Mutating an antibody Fv against a bacterial four helix bundle protein

The target is a four helix bundle protein from bacteria: MSGPDPPIAGPIHSYRDLRVWQQAMTLAEACYRITRQFPKEELYGMTSQIRRAAASVPANIAEGRGRESRGEYIQFLRVAQGSLKELETHLILSHRITLTSVENVEPLLTQCEAVGKMLRALIRSLESGRK

The starting Fv, with heavy chain (HC) and light chain (LC) each numbered sequentially: VH: EVQLQQSGPELVKPGASVKMSCKASGYDFLFSLMHWVKQKPGQGLEWIGYIDPEDGKTKYNEKFKGKATLTSDKSSSTAYMELSSLTSEDSAVYYCARTYLGPYWGQGTLVTVSA VL: DIVMTQSPATLSVTPGDRVSLSCRASQSISLYVHWYRQKSHESPRLLIKYATVLESGIPSRFSGSGSGSDFTLSINSVEPEDVGVYYCQNVFEAPFTFGSGTKLEIK

Here is the predicted structure of the unmutated complex.
Amino acid sequence: MSGPDPPIAGPIHSYRDLRVWQQAMTLAEACYRITRQFPKEELYGMTSQIRRAAASVPANIAEGRGRESRGEYIQFLRVAQGSLKELETHLILSHRITLTSVENVEPLLTQCEAVGKMLRALIRSLESGRK
Amino acid sequence: EVQLQQSGPELVKPGASVKMSCKASGYDFLFSLMHWVKQKPGQGLEWIGYIDPEDGKTKYNEKFKGKATLTSDKSSSTAYMELSSLTSEDSAVYYCARTYLGPYWGQGTLVTVSA
Amino acid sequence: DIVMTQSPATLSVTPGDRVSLSCRASQSISLYVHWYRQKSHESPRLLIKYATVLESGIPSRFSGSGSGSDFTLSINSVEPEDVGVYYCQNVFEAPFTFGSGTKLEIK
Repeated sequence: MSGPDPPIAGPIHSYRDLRVWQQAMTLAEACYRITRQFPKEELYGMTSQIRRAAASVPANIAEGRGRESRGEYIQFLRVAQGSLKELETHLILSHRITLTSVENVEPLLTQCEAVGKMLRALIRSLESGRK
Repeated sequence: EVQLQQSGPELVKPGASVKMSCKASGYDFLFSLMHWVKQKPGQGLEWIGYIDPEDGKTKYNEKFKGKATLTSDKSSSTAYMELSSLTSEDSAVYYCARTYLGPYWGQGTLVTVSA
Repeated sequence: DIVMTQSPATLSVTPGDRVSLSCRASQSISLYVHWYRQKSHESPRLLIKYATVLESGIPSRFSGSGSGSDFTLSINSVEPEDVGVYYCQNVFEAPFTFGSGTKLEIK
């Protein structure tokens, strides 16, 4: 049950069963919660940037899972990786410009790392199946 | 490589205070809270609190307010915990840990309070 | 404070057995649970983070499952080096409380 999500060799009939999707949803929820604390002038600035990047991670995982080709699935997972790195950058910047503290950011960056490891493992499993 | 090196064992008398240290190396000091954890002999783990080494902000488990005081020294990458008004209930091993209670734990500091 | 309740308190097994250790939180904490193993005279070692994510360097026989308030650590084939005390920890909100532990021992 734990560890990397299985490659496409065993059918996954719903993206909601993917552990990486579940973790990415939990991360996005945490990002929305934390950005509620940001000043209202950031609503269309850093708050929007963080929320969009955070929501994009699970959205791209779900989109890729719905594709019929393994190559397309991998492509969407790589987009999810990009969104995750964008999110990390916004969180680090938010701390550096004092919108938030390490108390709020460190847990989120740790979750980003966990999701990142799961994404890499899933992509590698899919690439190995291509042999 | 991340390392947390804690100060050596302490044998102290009831009513005294003790201050122990946790020296960190091999990581980005700004993005890591330092957590402290108590373990009485043969018993489980209790979270004491954390300190943010950047600005000194602390958060304590209410059980340890007034007992433990967390400080840090950014220039030496060292966190400290002071325990005051010691009793036999304070006899324990005390750990420091970093990266959101992640993989990096110190080796522990044994405090023995003996009449 | 969030109370983490572990069961059983002690588990005696034979090498090769599949075992499951239970942890229940007093309120929903989503996936915010870490699992540790502590061998005699050692610091705790992180095994599973965020309920299901295996820490680097931890053998694949370890796995975690659950969400909300019920969590499980599984070992699919116990080895002698797995003896120790296993702790779950709330990482949802401070105070970051631990369960009382499950002692795993070999018969």

All structures and binding changes described here are a computer model's predictions, not experimental observations.

The first variant carried LC T52E in CDR-L2, where the threonine lay against target R19 and hydrogen-bonded to target Q23. The mutation was predicted to destabilize the complex, so the starting design remained the running best. The variant could not be placed reliably on the target. A glutamate near an arginine looks chemically sensible, and the contacts did not explain the loss.

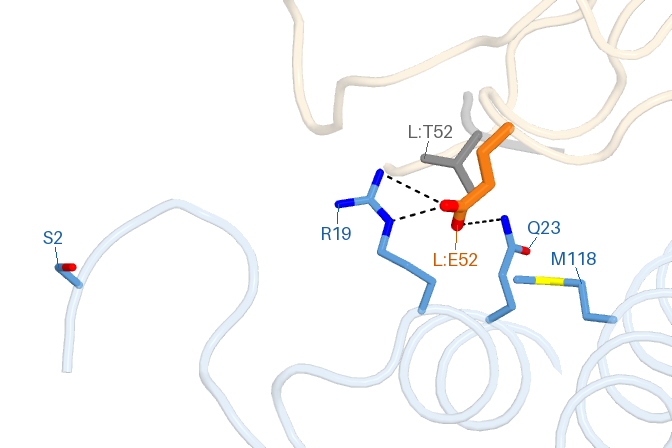
LC T52E near target R19, Q23 and M118, with the old side chain in gray, the new one in orange and target residues in blue. These views use one predicted model apiece and draw its polar contacts as dashes; the text counts only contacts that most of the models share.

HC L30A shortened a CDR-H1 leucine that only grazed target V102. The result was a large predicted loss, and the mutation was dropped. No dependable binding geometry emerged. So light a contact hardly accounts for the effect, though the leucine may have helped to shape its loop.

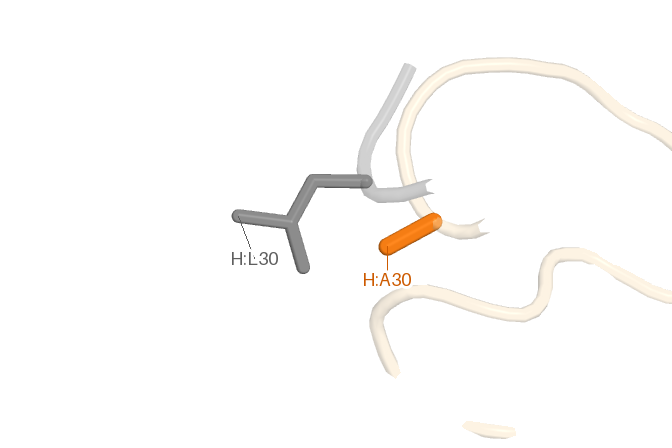
HC L30A laid onto the earlier design's pose, with no target residue close enough to be drawn.

LC K49Q replaced a framework lysine that sat close to another positive charge, target K117. This variant was a far better predicted binder and became the running best. The glutamine only brushed target T110, A114 and K117. Elsewhere, HC F31 gained contact with target V102 and HC L101 with target T110, while LC S56 lost its hydrogen bond to target K117. Since the new side chain touched so little, the benefit probably came from relieving charge repulsion.

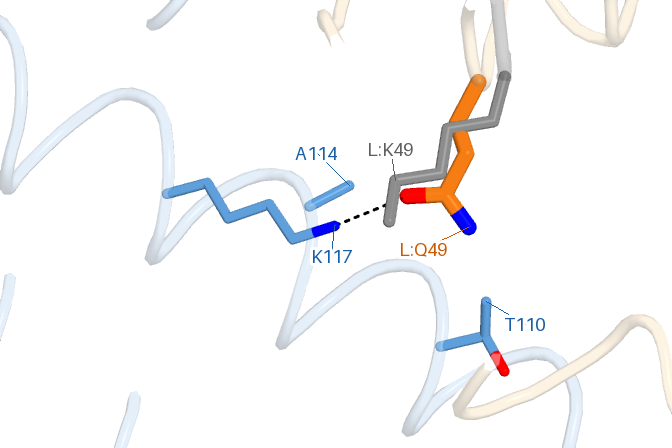
LC K49Q with target T110, A114 and K117.

The next variant combined HC T99L in CDR-H3 with LC L54P in CDR-L2. The threonine had no persistent target contact, and the leucine just reached target K117. The pair was predicted to stabilize the complex, and both mutations joined the running best. HC L99 still made no lasting contact, but the backbone of LC P54 hydrogen-bonded to target K117. LC Y50 also bonded to the backbone of target P107, while HC F31 lost touch with target V102. Proline may have held its loop in a useful shape, although neither mutation can be credited alone.

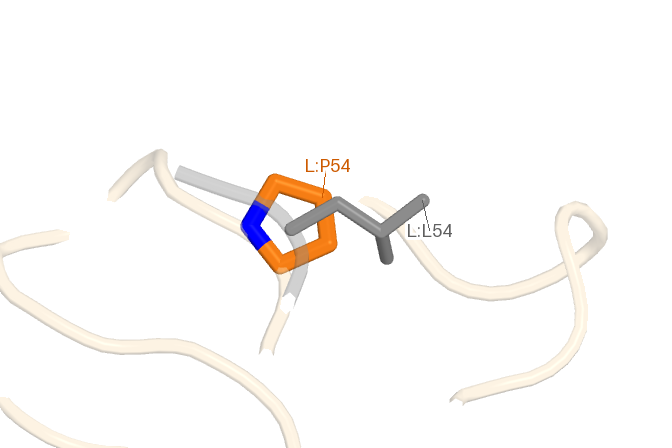
LC L54P, with no target residue near enough to be drawn.

HC L33N was then paired with LC Q49H. The CDR-H1 leucine rested against target V102 and E103 and made a backbone hydrogen bond to target E106, while the glutamine lightly touched target T110. Together the mutations were expected to reduce affinity sharply, and neither was kept. The model found no convincing arrangement for the complex. Asparagine is a polar substitute for a greasy side chain, but the histidine could also have been responsible.

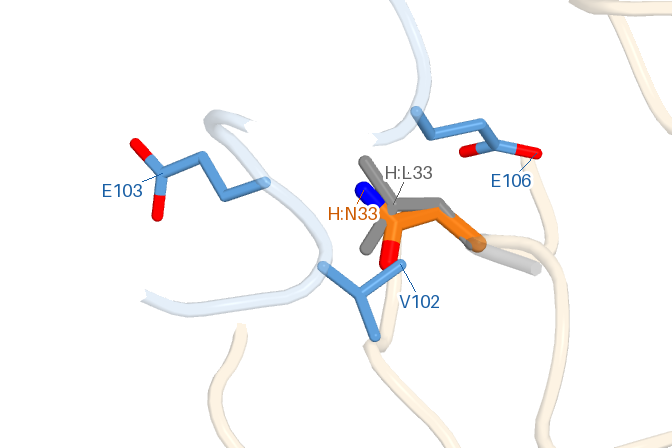
HC L33N superimposed on the earlier design's pose, with target V102, E103 and E106.

HC Y50D changed a CDR-H2 tyrosine that both leaned on target E103 and hydrogen-bonded to it. It was predicted to be tolerated, with no real gain, so the running best kept its tyrosine. The aspartate had no regular target contact, but HC K59 formed a salt bridge with target E103. That replacement partner may have offset the loss of the ring.

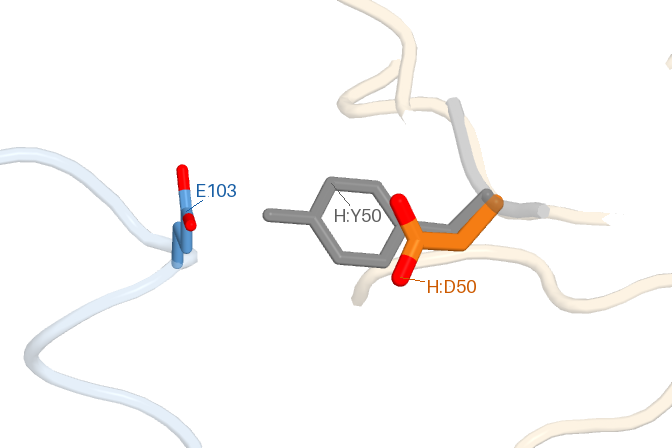
HC Y50D with target E103.

HC L101P altered a CDR-H3 leucine that nestled against target E106, L109 and T110, with a backbone hydrogen bond to the last of these. It was predicted to be severely damaging and was discarded. The variant's position on the target was uncertain. Proline has less nonpolar reach, lacks a backbone NH and restricts loop shape, any of which could have disrupted this contact.

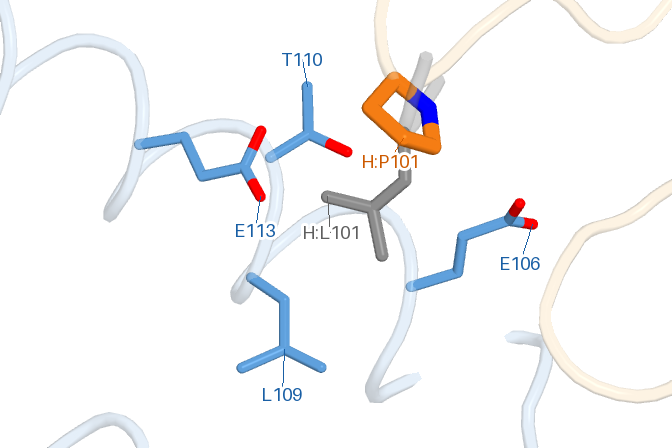
HC L101P overlaid on the earlier design's pose, with target E106, L109, T110 and E113.

In the same loop, HC Y100D replaced a tyrosine lying across target E106, P107 and T110. This was a much poorer predicted binder, leaving the running best unchanged. No trustworthy pose was obtained. The mutation removed a broad ring and would have put a negative charge near target E106, so lost packing and repulsion were both plausible causes.

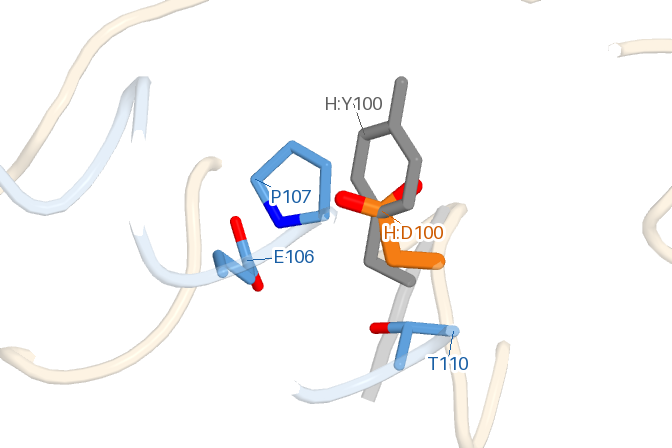
HC Y100D laid onto the earlier design's pose, with target E106, P107 and T110.

HC L30M and HC F31M were introduced together in CDR-H1, where the leucine skimmed target V102 and the phenylalanine sat against target H95. Predicted affinity was essentially unchanged, and the pair was not adopted. Each methionine reproduced its predecessor's contact. Set beside the alanine result, this suggested that HC position 30 needs nonpolar bulk more than it needs leucine itself.

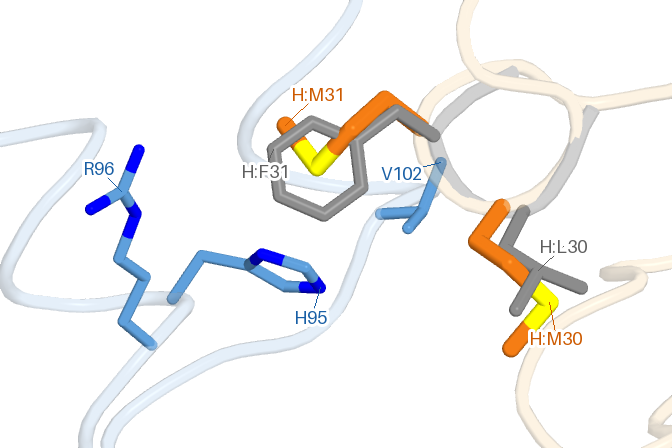
HC L30M and HC F31M with target H95, R96 and V102.

HC L33G removed the side chain that contacted target V102 and E103, at the position whose backbone bonded to target E106. A predicted loss followed, and the leucine stayed. Glycine preserved the backbone bond but gave up both side-chain contacts. HC K59 gained a salt bridge to target E103, and LC Y32 exchanged its packing against target T26 for a hydrogen bond to that residue's backbone. These adjustments apparently could not make up for the missing leucine.

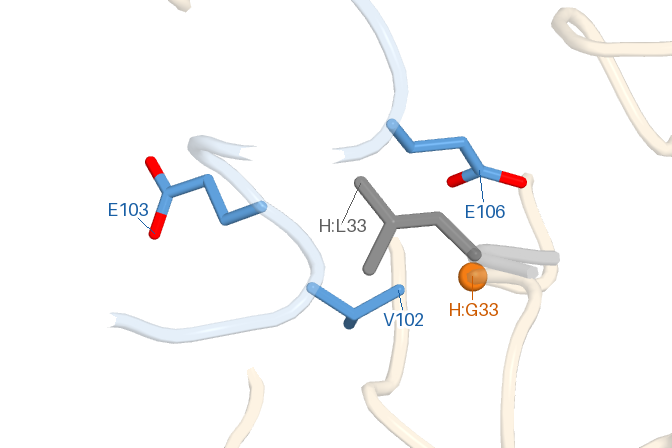
HC L33G with target V102, E103 and E106.

LC T52E was tried again, now in a running best where the threonine's only contact was a hydrogen bond to target Q23. Here it was predicted to be advantageous and was carried forward. The glutamate kept that bond, lay against target R19 and Q23, and formed a salt bridge with the arginine. LC V53 shifted its contact from target Q23 to target K117. Charge pairing probably helped, but the same mutation had been a predicted loss in the starting design. Its value evidently depended on one or more of the mutations accepted since, two of which were close by in the LC sequence.

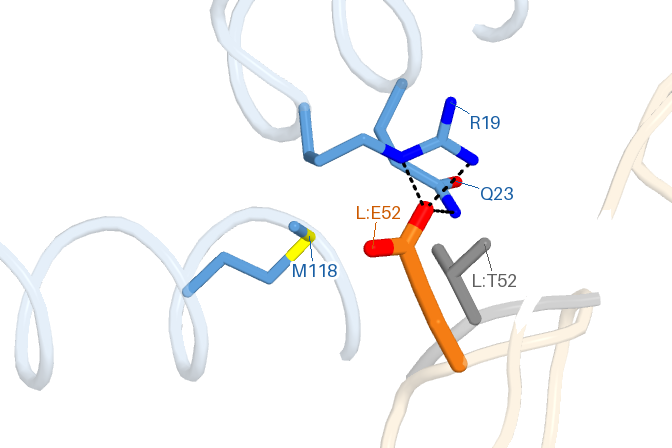
LC T52E with target R19, Q23 and M118.

Another variant joined HC L33N to LC L31T. The HC leucine still contacted target V102, E103 and E106, and the LC leucine, in CDR-L1, rested on target Q23. The combination was predicted to destabilize the complex greatly and was set aside. Its binding mode could not be established. Both variants containing HC L33N had now fared badly, which cast suspicion on the asparagine, although it was never tested alone.

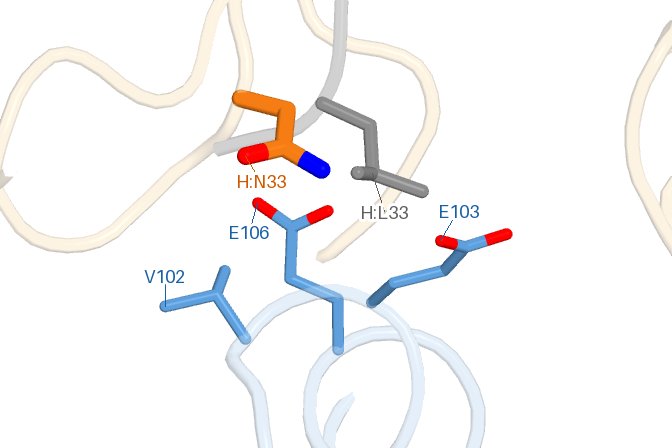
HC L33N with target V102, E103 and E106.

HC Y100F and LC Y50F each removed a tyrosine hydroxyl. HC Y100 covered target E106, P107 and T110. LC Y50, in CDR-L2, lay against target T110, Q111 and A114, bonding through its own backbone to target Q23 and through its hydroxyl to the backbone of target P107. The pair was predicted to be neutral, and the running best stood. Both rings kept their packing and the bond to target Q23 survived, while the bond to target P107 and the packing of HC L101 against target T110 disappeared. The rings therefore seemed to matter more than their hydroxyls.

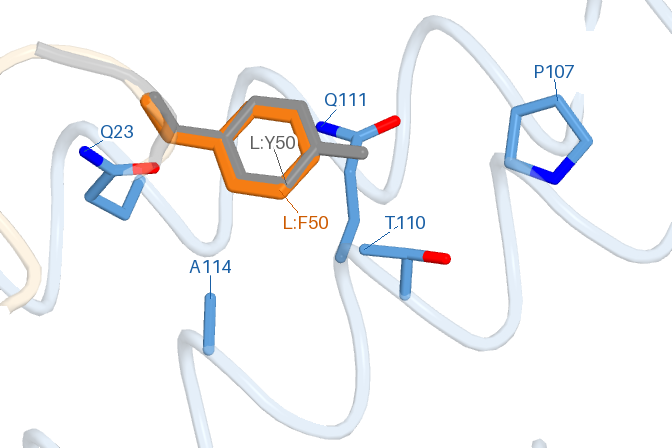
LC Y50F with target Q23, P107, T110, Q111 and A114.

HC L33Y put an aromatic ring in place of the leucine that touched target V102 and E103 and backbone-bonded to target E106. It produced a steep predicted loss and was not retained. The model could not settle on a pose. Tyrosine may have been too bulky, and together with the glycine and asparagine variants this suggested a snug site suited to a medium-sized nonpolar residue.

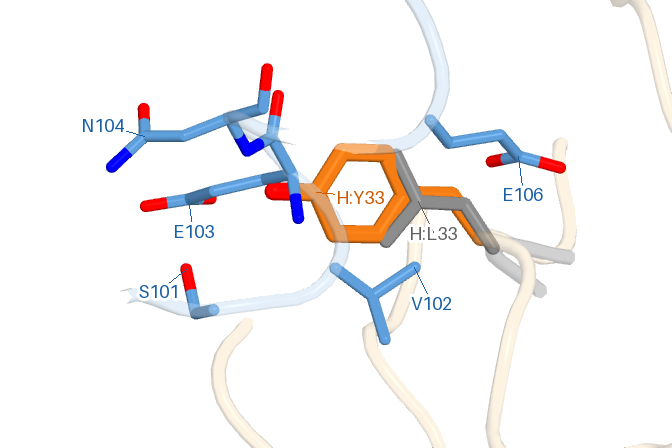
HC L33Y placed on the earlier design's pose, with target S101, V102, E103, N104 and E106.

The best design overall carried HC T99L, LC K49Q, LC T52E and LC L54P, and was a far better predicted binder than the start, with a confidently modelled interface: VH: EVQLQQSGPELVKPGASVKMSCKASGYDFLFSLMHWVKQKPGQGLEWIGYIDPEDGKTKYNEKFKGKATLTSDKSSSTAYMELSSLTSEDSAVYYCARLYLGPYWGQGTLVTVSA VL: DIVMTQSPATLSVTPGDRVSLSCRASQSISLYVHWYRQKSHESPRLLIQYAEVPESGIPSRFSGSGSGSDFTLSINSVEPEDVGVYYCQNVFEAPFTFGSGTKLEIK

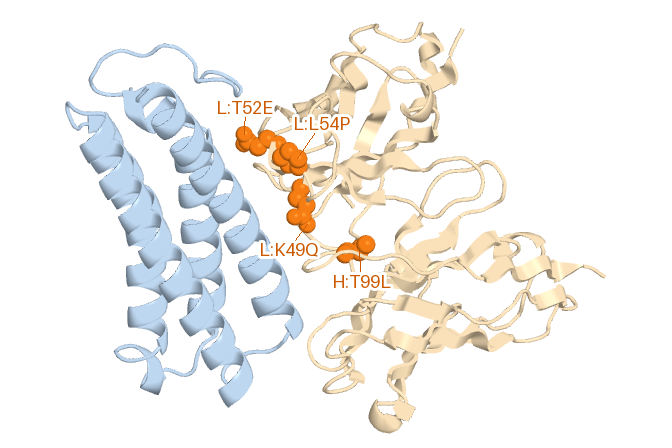
The whole final complex, with the target in pale blue, the binder in pale orange and side chains that differ from the start as orange spheres.

Along the target helix from V102 to M118, the predictions favor nonpolar and aromatic cover: leucine at HC 33 against target V102 and E103, a ring at HC 100 over target E106 and P107, leucine at HC 101 against target L109 and T110, and a ring at LC 50 over target T110, Q111 and A114. They also favor a sizeable nonpolar residue at HC 30, despite its slight contact, while the tyrosine at HC 50 appears replaceable.

Near the target's basic residues, the predictions favor neutral or acidic partners. These include glutamine at LC 49 beside target K117, which pairs with LC E55 in the final model, and glutamate at LC 52 for target R19, though the latter helped only once LC K49Q, LC L54P and HC T99L were present. They argue against lysine at LC 49, aspartate at HC 100, proline at HC 101, alanine at HC 30, and glycine, tyrosine or probably asparagine at HC 33.